# Tuning a minibinder against the small metal-binding protein of Nitrosomonadaceae

The target was the small metal-binding protein from Nitrosomonadaceae, or possibly one domain of it.

Target sequence: MKKPFSCSFIAFAFLAGCSTMDYATDEHEDKALQELGLAVRNAENEDAGGVIAHTEKAKKHLIEENHEHPYTQPFISIYGQFPKAEHDMETFEEMDKAIGEAKKGNFTRAAEAARRASVHLKQKAWSK

Starting binder: NSTEDRLRRLRAEKRRFRALRREIRRVHDGDDDDDDDEERRRRLLRLLQRRLHAALTEFDRIIEEN

In silico complex, binder last:
């Protein structure tokens, strides 16, 4: 083998990243990310009902998160919530796109939209 | 089709938000040589911020329909 245990060391460093997941997201955001992952898998299996069901569950979690921790208060939206608000809008738009594309049978586009929603949700969670 | 109608309206509010964000950034950065109207600039920024908040509020309302 040409690559010794240095790859294993890098892999162990990534496993320690479980604490970063706790830092980056809360329970609703974690569950929404899980549901979007399932939506992607269902799109890869060409299962429109699964895409729709899991994406709707993700939406429900994120609506509840926004009720519990509103970021749209007047002064916060300018000084610290622009990136968070932008990523939140993109997340919901991509989720609705994933549902719409799944209804049309466009599973490649549905998967891409669900993946983009996941990326924006992570970026929302990392925004201050 | 309510899904397509909602997506269209969400996209419209997102475009409005982005336009307001750009205008706020441009006014805030104050790239003109003449800056004697600082109070007028502050009033303009407060107006744009309220319109930005209104766009976010409408986006949230559309999300929560049904």
């Amino acid at each position: 083998m040409k690559k010794p245990f240095s790859c294993s060391f890098i892999a162990f460093a990534f496993l320690a990243g479980c604490s970063t997941m706790d830092y980056a997201t809360d329970e609703h955001e974690d569950k929404a990310l899980q549901e979007l992952g399932l939506a992607v898998r269902n799109a890869e299996n060409e299962d429109a009902g699964g895409v729709i069901a899991h994406t709707e569950k993700a939406k429900k979690h994120l609506i509840e998160e926004n009720h519990e921790h509103p970021y749209t208060q007047p002064f916060i939206s300018i000084y610290g919530q622009f990136p968070k608000a932008e990523h939140d809008m993109e997340t919901f738009e991509e989720m609705d796109k994933a549902i719409g594309e799944a209804k049309k049978g466009n599973f490649t586009r549905a998967a891409e939209a669900a993946r983009r929603a996941s990326v924006h949700l992570k970026q929302k969670a990392w925004s201050k | 089709n309510s899904t397509e109608d909602r997506l269209r309206r969400l996209r419209a509010e997102k475009r409005r938000f982005r336009a307001l964000r750009r205008e706020i950034r441009r006014v805030h950065d104050g790239d003109d040589d003449d800056d004697d109207d600082e109070e007028r600039r502050r009033r303009l920024l407060r107006l744009l911020q309220r319109r930005l908040h209104a766009a976010l509020t409408e986006f949230d309302r559309i999300i929560e329909e049904n």

Every structure described here, and every gain, loss or tie, was computed rather than measured.

## The first helix and the target's charged surface

Trial 1 changed the binder's lysine 14 to arginine. In the starting design, which served as the first reference, Lys14 lay against the target's Met89 and formed salt bridges with its Glu90 and Glu93. The variant ranked about the same and was not kept. Arginine preserved both bridges and packed against all three residues, but the binder's Arg11 and Arg18 each lost a bridge, suggesting that neighbouring positive charges competed for the same glutamates.

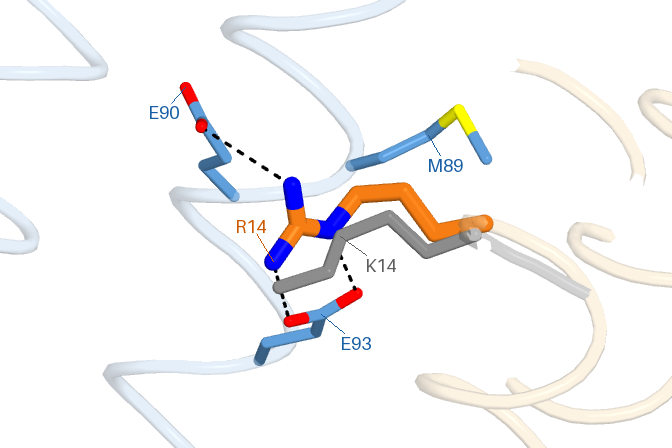
Lysine 14 to arginine, with the old side chain in gray, the new one in orange and the target's Met89, Glu90 and Glu93 in blue. Throughout, dashed lines are the polar contacts of just the one model drawn; some don't hold up in repeat predictions, and the text doesn't count them.

Trial 2 changed serine 2 to alanine, in the loop before the binder's first helix, where serine had no lasting contact with the target. Predicted binding was essentially unchanged, and the reference stayed. Alanine found no partner either, as expected of a position outside the interface.

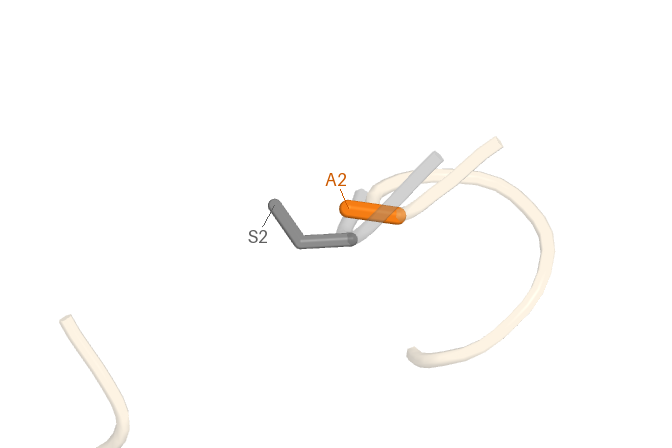
Serine 2 to alanine, with no target residue near enough to draw.

Trial 3 changed threonine 3 to aspartate, replacing a residue hydrogen-bonded to the target's Lys103. This ranked level with the reference and was set aside. Aspartate formed a salt bridge with Lys103, but the binder's Arg18 lost its bridge to target Glu86, so the two effects may have cancelled.

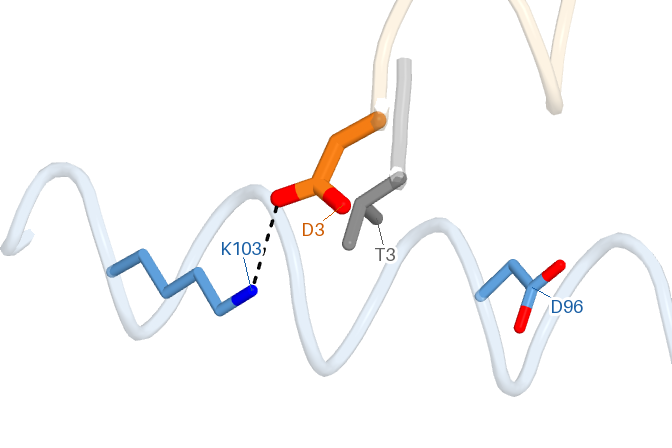
Threonine 3 to aspartate, beside the target's Asp96 and Lys103.

Trial 4 changed lysine 14 to tyrosine, at the site touching the target's Met89, Glu90 and Glu93. The change was predicted to impair binding severely and was dropped. The binder could not be placed reliably, leaving its new contacts unknown. A large, uncharged ring may have fitted poorly between the glutamates while giving up lysine's salt bridges.

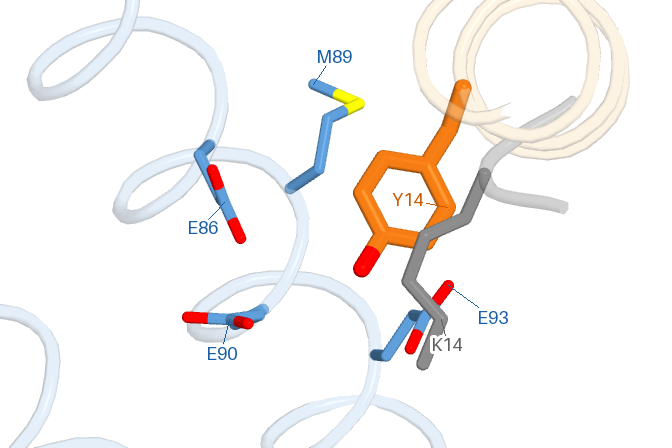
Lysine 14 to tyrosine, among the target's Glu86, Met89, Glu90 and Glu93.

## The hydrophobic centre and its borders

Trial 5 combined isoleucine 24 to lysine, in the first helix, with phenylalanine 59 to leucine, in the second. Ile24 only grazed the target's Ile78 and Phe82, whereas Phe59 rested on its Met89 and Phe92. The pair ranked worse and was discarded, with no dependable bound arrangement. Either a charge beside nonpolar residues or the loss of the aromatic ring could have been responsible.

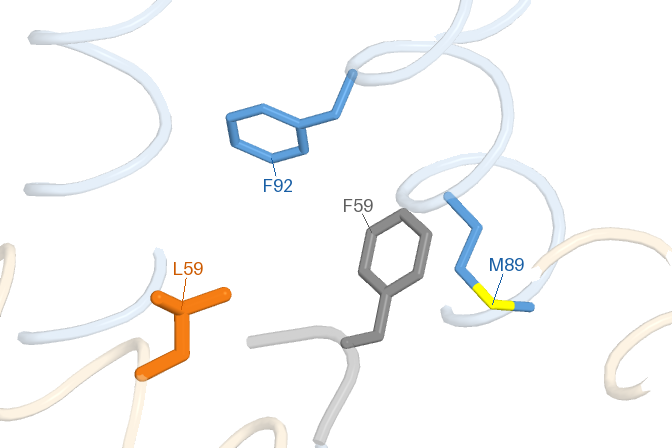
Phenylalanine 59 to leucine, overlaid on the reference pose beside the target's Met89 and Phe92.

Trial 6 changed the binder's isoleucine 63 to phenylalanine. This residue, late in the second helix, packed against the target's own Ile63 and its Phe92. The variant ranked far worse, so isoleucine stayed. Its position on the target was uncertain, but the ring was plausibly too bulky for the space.

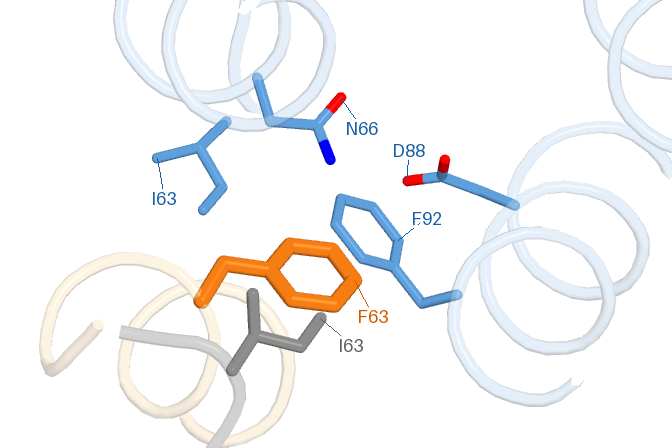
Isoleucine 63 to phenylalanine, near the target's Ile63, Asn66, Asp88 and Phe92.

Trial 7 changed arginine 11 to asparagine in the first helix. Arg11 leaned on the target's Glu93 and formed a salt bridge with it, while sitting close to the positive charge of target Lys97. The change was predicted to impair binding and was not adopted. No trustworthy contacts emerged. Losing the bridge and the long side chain probably cost more than relieving the repulsion saved.

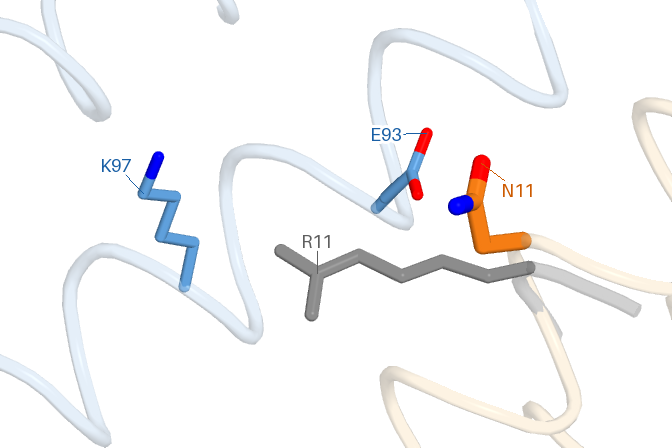
Arginine 11 to asparagine, facing the target's Glu93 and Lys97.

Trial 8 changed leucine 10 to alanine, at a first-helix position that only brushed the target's Asp96. It ranked worse, and leucine was retained. The variant had no well-defined placement, and so faint a contact did not explain the loss. Leucine may instead have supported the binder's own fold.

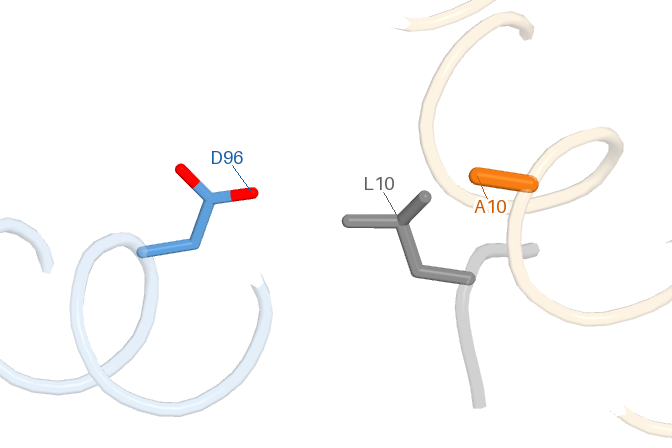
Leucine 10 to alanine, next to the target's Asp96.

Trial 9 changed phenylalanine 17 to methionine. From the first helix, the ring covered the target's Phe82, Ala85 and Met89. Methionine was predicted to impair binding, and the reference stood. The complex was too uncertain to interpret, but a flexible chain probably filled this nonpolar patch less well than a broad, rigid ring.

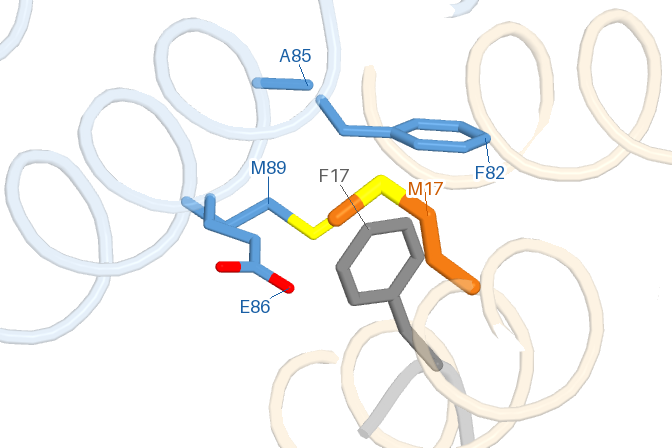
Phenylalanine 17 to methionine, with the target's Phe82, Ala85, Glu86 and Met89.

Trial 10 changed arginine 21 to alanine, one helical turn further on, where arginine lay against the target's Phe82. This ranked far better and became the reference. Alanine still touched Phe82, and the binder's Leu7 and Leu10 now packed against target Lys97 and Asp96, respectively. Removing a long, positive side chain from beside the ring may have let the whole helix settle more closely.

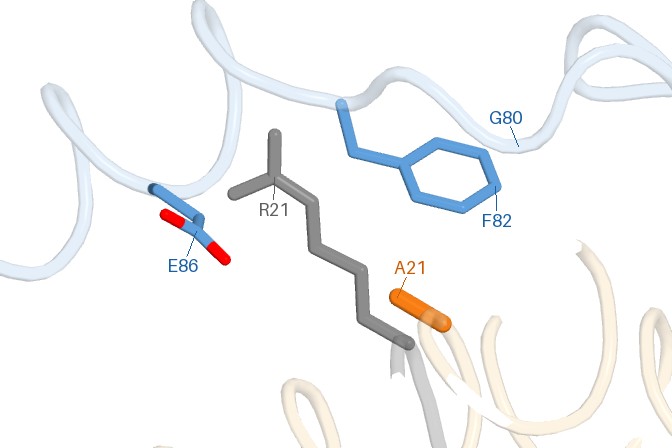
Arginine 21 to alanine, near the target's Gly80, Phe82 and Glu86.

Trial 11 changed phenylalanine 59 to tryptophan, where the second helix met the target's Met89 and Phe92. Against the new reference it ranked far worse and was rejected. Tryptophan kept both contacts, reached target Tyr71 and Asp88, and hydrogen-bonded to the latter. However, the binder's Thr3 lost its bond to target Lys103, and its Arg11 stopped packing against target Glu93. The larger ring may have gained local contacts by shifting the rest of the binder.

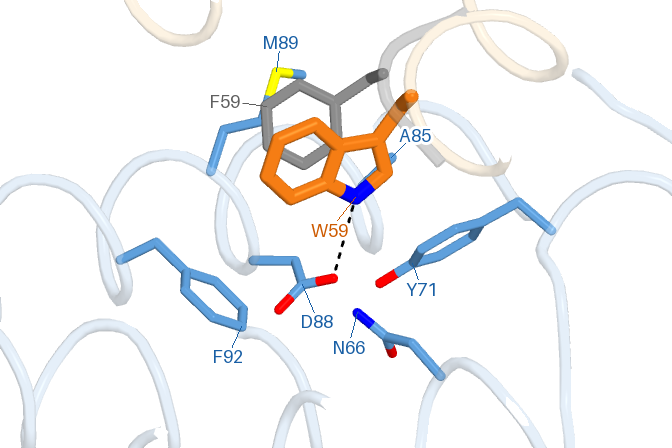
Phenylalanine 59 to tryptophan, with the old binder overlaid on the new pose near the target's Tyr71, Asp88, Met89 and Phe92.

Trial 12 changed the binder's isoleucine 63 to valine, opposite the target's Ile63 and Phe92. The change was predicted to improve binding and joined Ala21 in the reference. Valine held both contacts, although the binder's Leu10 slipped off target Asp96. Read alongside the phenylalanine variant, this suggested a tight site suited to a compact nonpolar side chain.

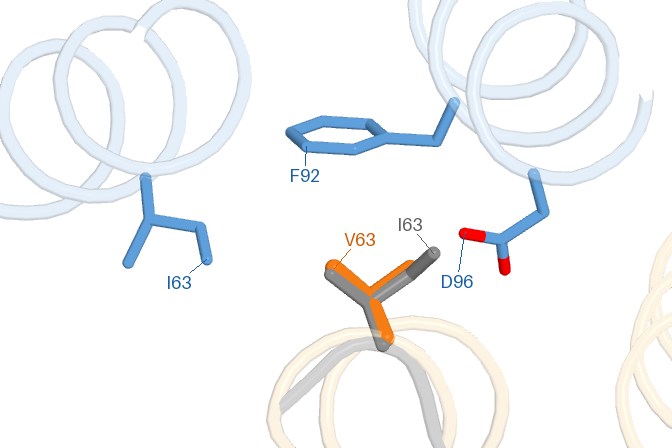
Isoleucine 63 to valine, with the target's Ile63, Phe92 and Asp96.

## Polar contacts along both helices

Trial 13 paired lysine 14 to histidine with aspartate 60 to asparagine. Lys14 touched the target's Met89 and Glu90 and bridged to its Glu90 and Glu93, while Asp60, on the second helix, sat near the like charge of target Asp88. The pair ranked better, and both changes entered the reference. Histidine hydrogen-bonded to target Glu86 and Glu93 and packed against those residues, Met89 and Glu90. Asparagine only skimmed the target's Asn66, Thr72 and Asp88. The gain could have come from a compact polar ring fitting among the glutamates, from relieved repulsion, or from both.

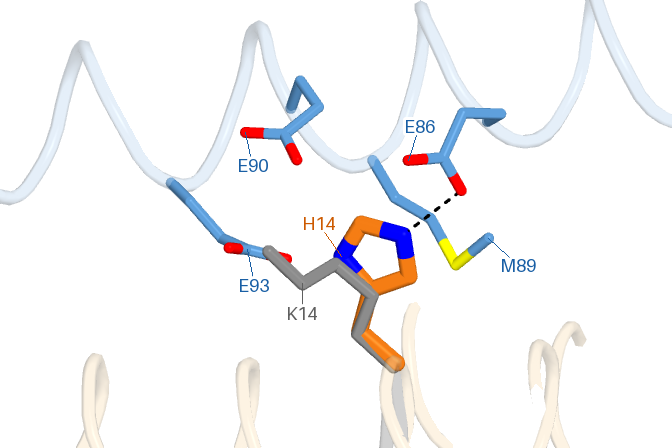
Lysine 14 to histidine, among the target's Glu86, Met89, Glu90 and Glu93.

Trial 14 changed glutamate 64 to lysine. Near the end of the second helix, Glu64 rested on the target's Ile63 and hydrogen-bonded to its His67. The charge reversal was predicted to impair binding greatly, so glutamate remained. No reliable complex was obtained. Lysine's side chain cannot accept a hydrogen bond as glutamate does, which may have loosened this end of the helix.

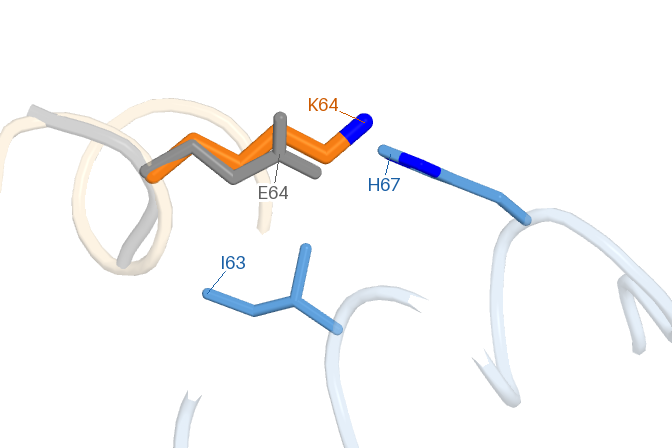
Glutamate 64 to lysine, overlaid on the reference pose beside the target's Ile63 and His67.

## The target's loop and the rim of the interface

Trial 15 combined alanine 21 to glutamate with glutamine 49 to glutamate. Ala21 touched the target's Phe82, and Gln49, on the second helix, touched Ile78 in the target's loop. The ranking hardly moved, and neither change was kept. Glu21 still met Phe82 but approached the negative charge of target Glu86, while Glu49 hydrogen-bonded to target Ser77 and the backbone of Ile78. New bonds may have offset new repulsion, or position 21 may simply have tolerated glutamate better than arginine.

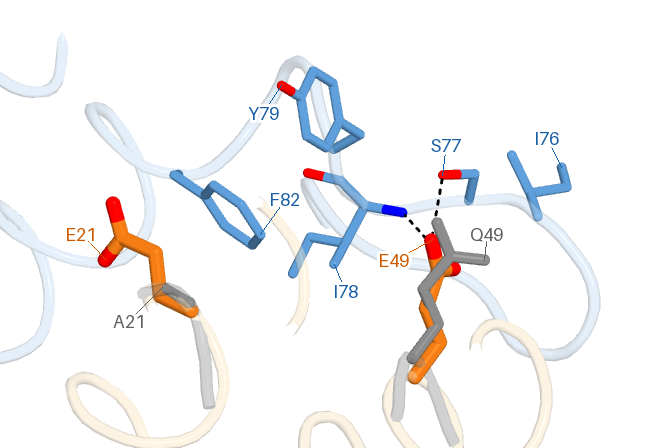
Glutamine 49 to glutamate and alanine 21 to glutamate, with the target's Ser77, Ile78, Tyr79 and Phe82.

Trial 16 changed isoleucine 24 to methionine. In the current reference, Ile24 packed against the target's Ile78 and Phe82. The predicted effect on binding was neutral, and isoleucine stayed. Methionine made no persistent target contact, implying that this packing contributed little.

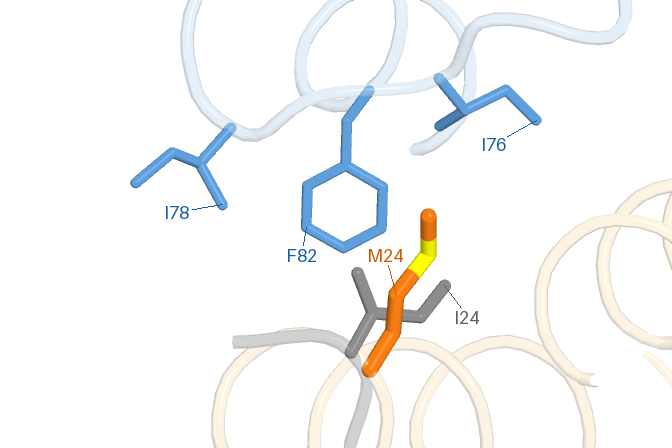
Isoleucine 24 to methionine, near the target's Ile76, Ile78 and Phe82.

Trial 17 changed histidine 53 to glutamate, replacing a second-helix residue hydrogen-bonded to the backbone of the target's Thr72. The variant ranked on a par with the reference and was not carried forward. Glutamate had no stable partner, so the bond seemed dispensable, perhaps because water could replace it.

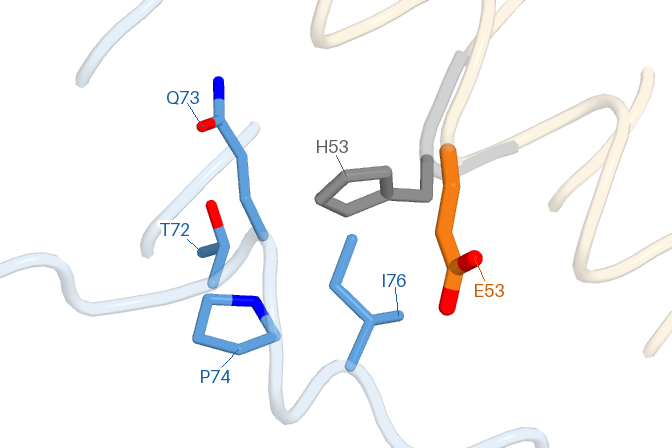
Histidine 53 to glutamate, beside the target's Thr72, Gln73, Pro74 and Ile76.

Trial 18 combined arginine 6 to threonine with arginine 18 to histidine, both in the first helix. Arg6 formed a salt bridge with the target's Asp96, close to its positive Lys59, and Arg18 bridged to its Glu86 and Glu90. The pair ranked far worse and was discarded. Neither replacement kept a steady hold on the target, and the binder's His28 lost contact with target Ile78. The missing bridges were the likely cause, although their shares could not be separated.

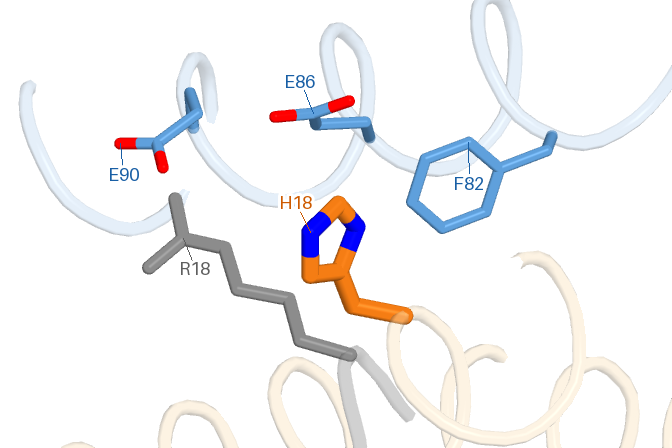
Arginine 18 to histidine, with the target's Phe82, Glu86 and Glu90.

## The interface as a whole

The best design came from trial 13 and carried His14, Ala21, Asn60 and Val63. It ranked far better than the start, and its interface was predicted with confidence.

Best binder: NSTEDRLRRLRAEHRRFRALAREIRRVHDGDDDDDDDEERRRRLLRLLQRRLHAALTEFNRIVEEN

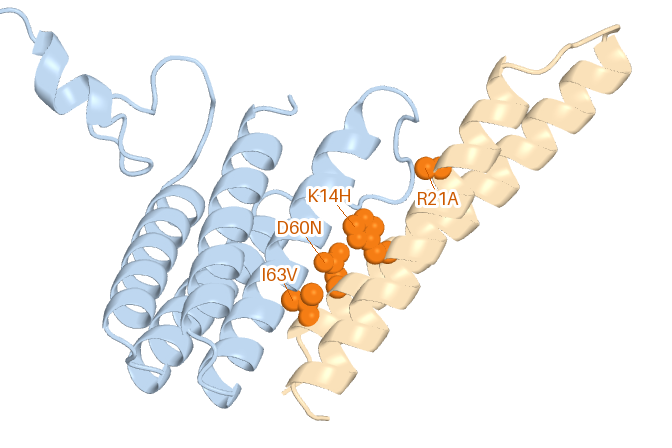
The whole final complex, with the target in pale blue, the binder in pale orange and the side chains that differ from the start as orange spheres.

The predictions favored a nonpolar centre with carefully sized side chains. The binder's Phe17 covered target Phe82, Ala85 and Met89, its Phe59 met target Met89 and Phe92, and its small Val63 fitted against target Ile63 and Phe92. Alanine was preferred to arginine at binder position 21, and leucine to alanine at position 10.

Around that centre, they favored partners for the target's acidic residues: arginines at binder positions 6, 11 and 18, of which only Arg11 was tested alone, and a hydrogen-bonding His14 together with a neutral Asn60. Binder Glu64 suited target His67, whereas binder positions 2, 3 and 53 tolerated the changes tried, as position 24 tolerated methionine.

The predictions disfavored tyrosine at binder position 14, methionine at 17, tryptophan at 59, phenylalanine at 63 and lysine at 64, along with removing the first helix's bridging arginines. Overall, they rewarded a close fit and complementary polar groups more than added bulk.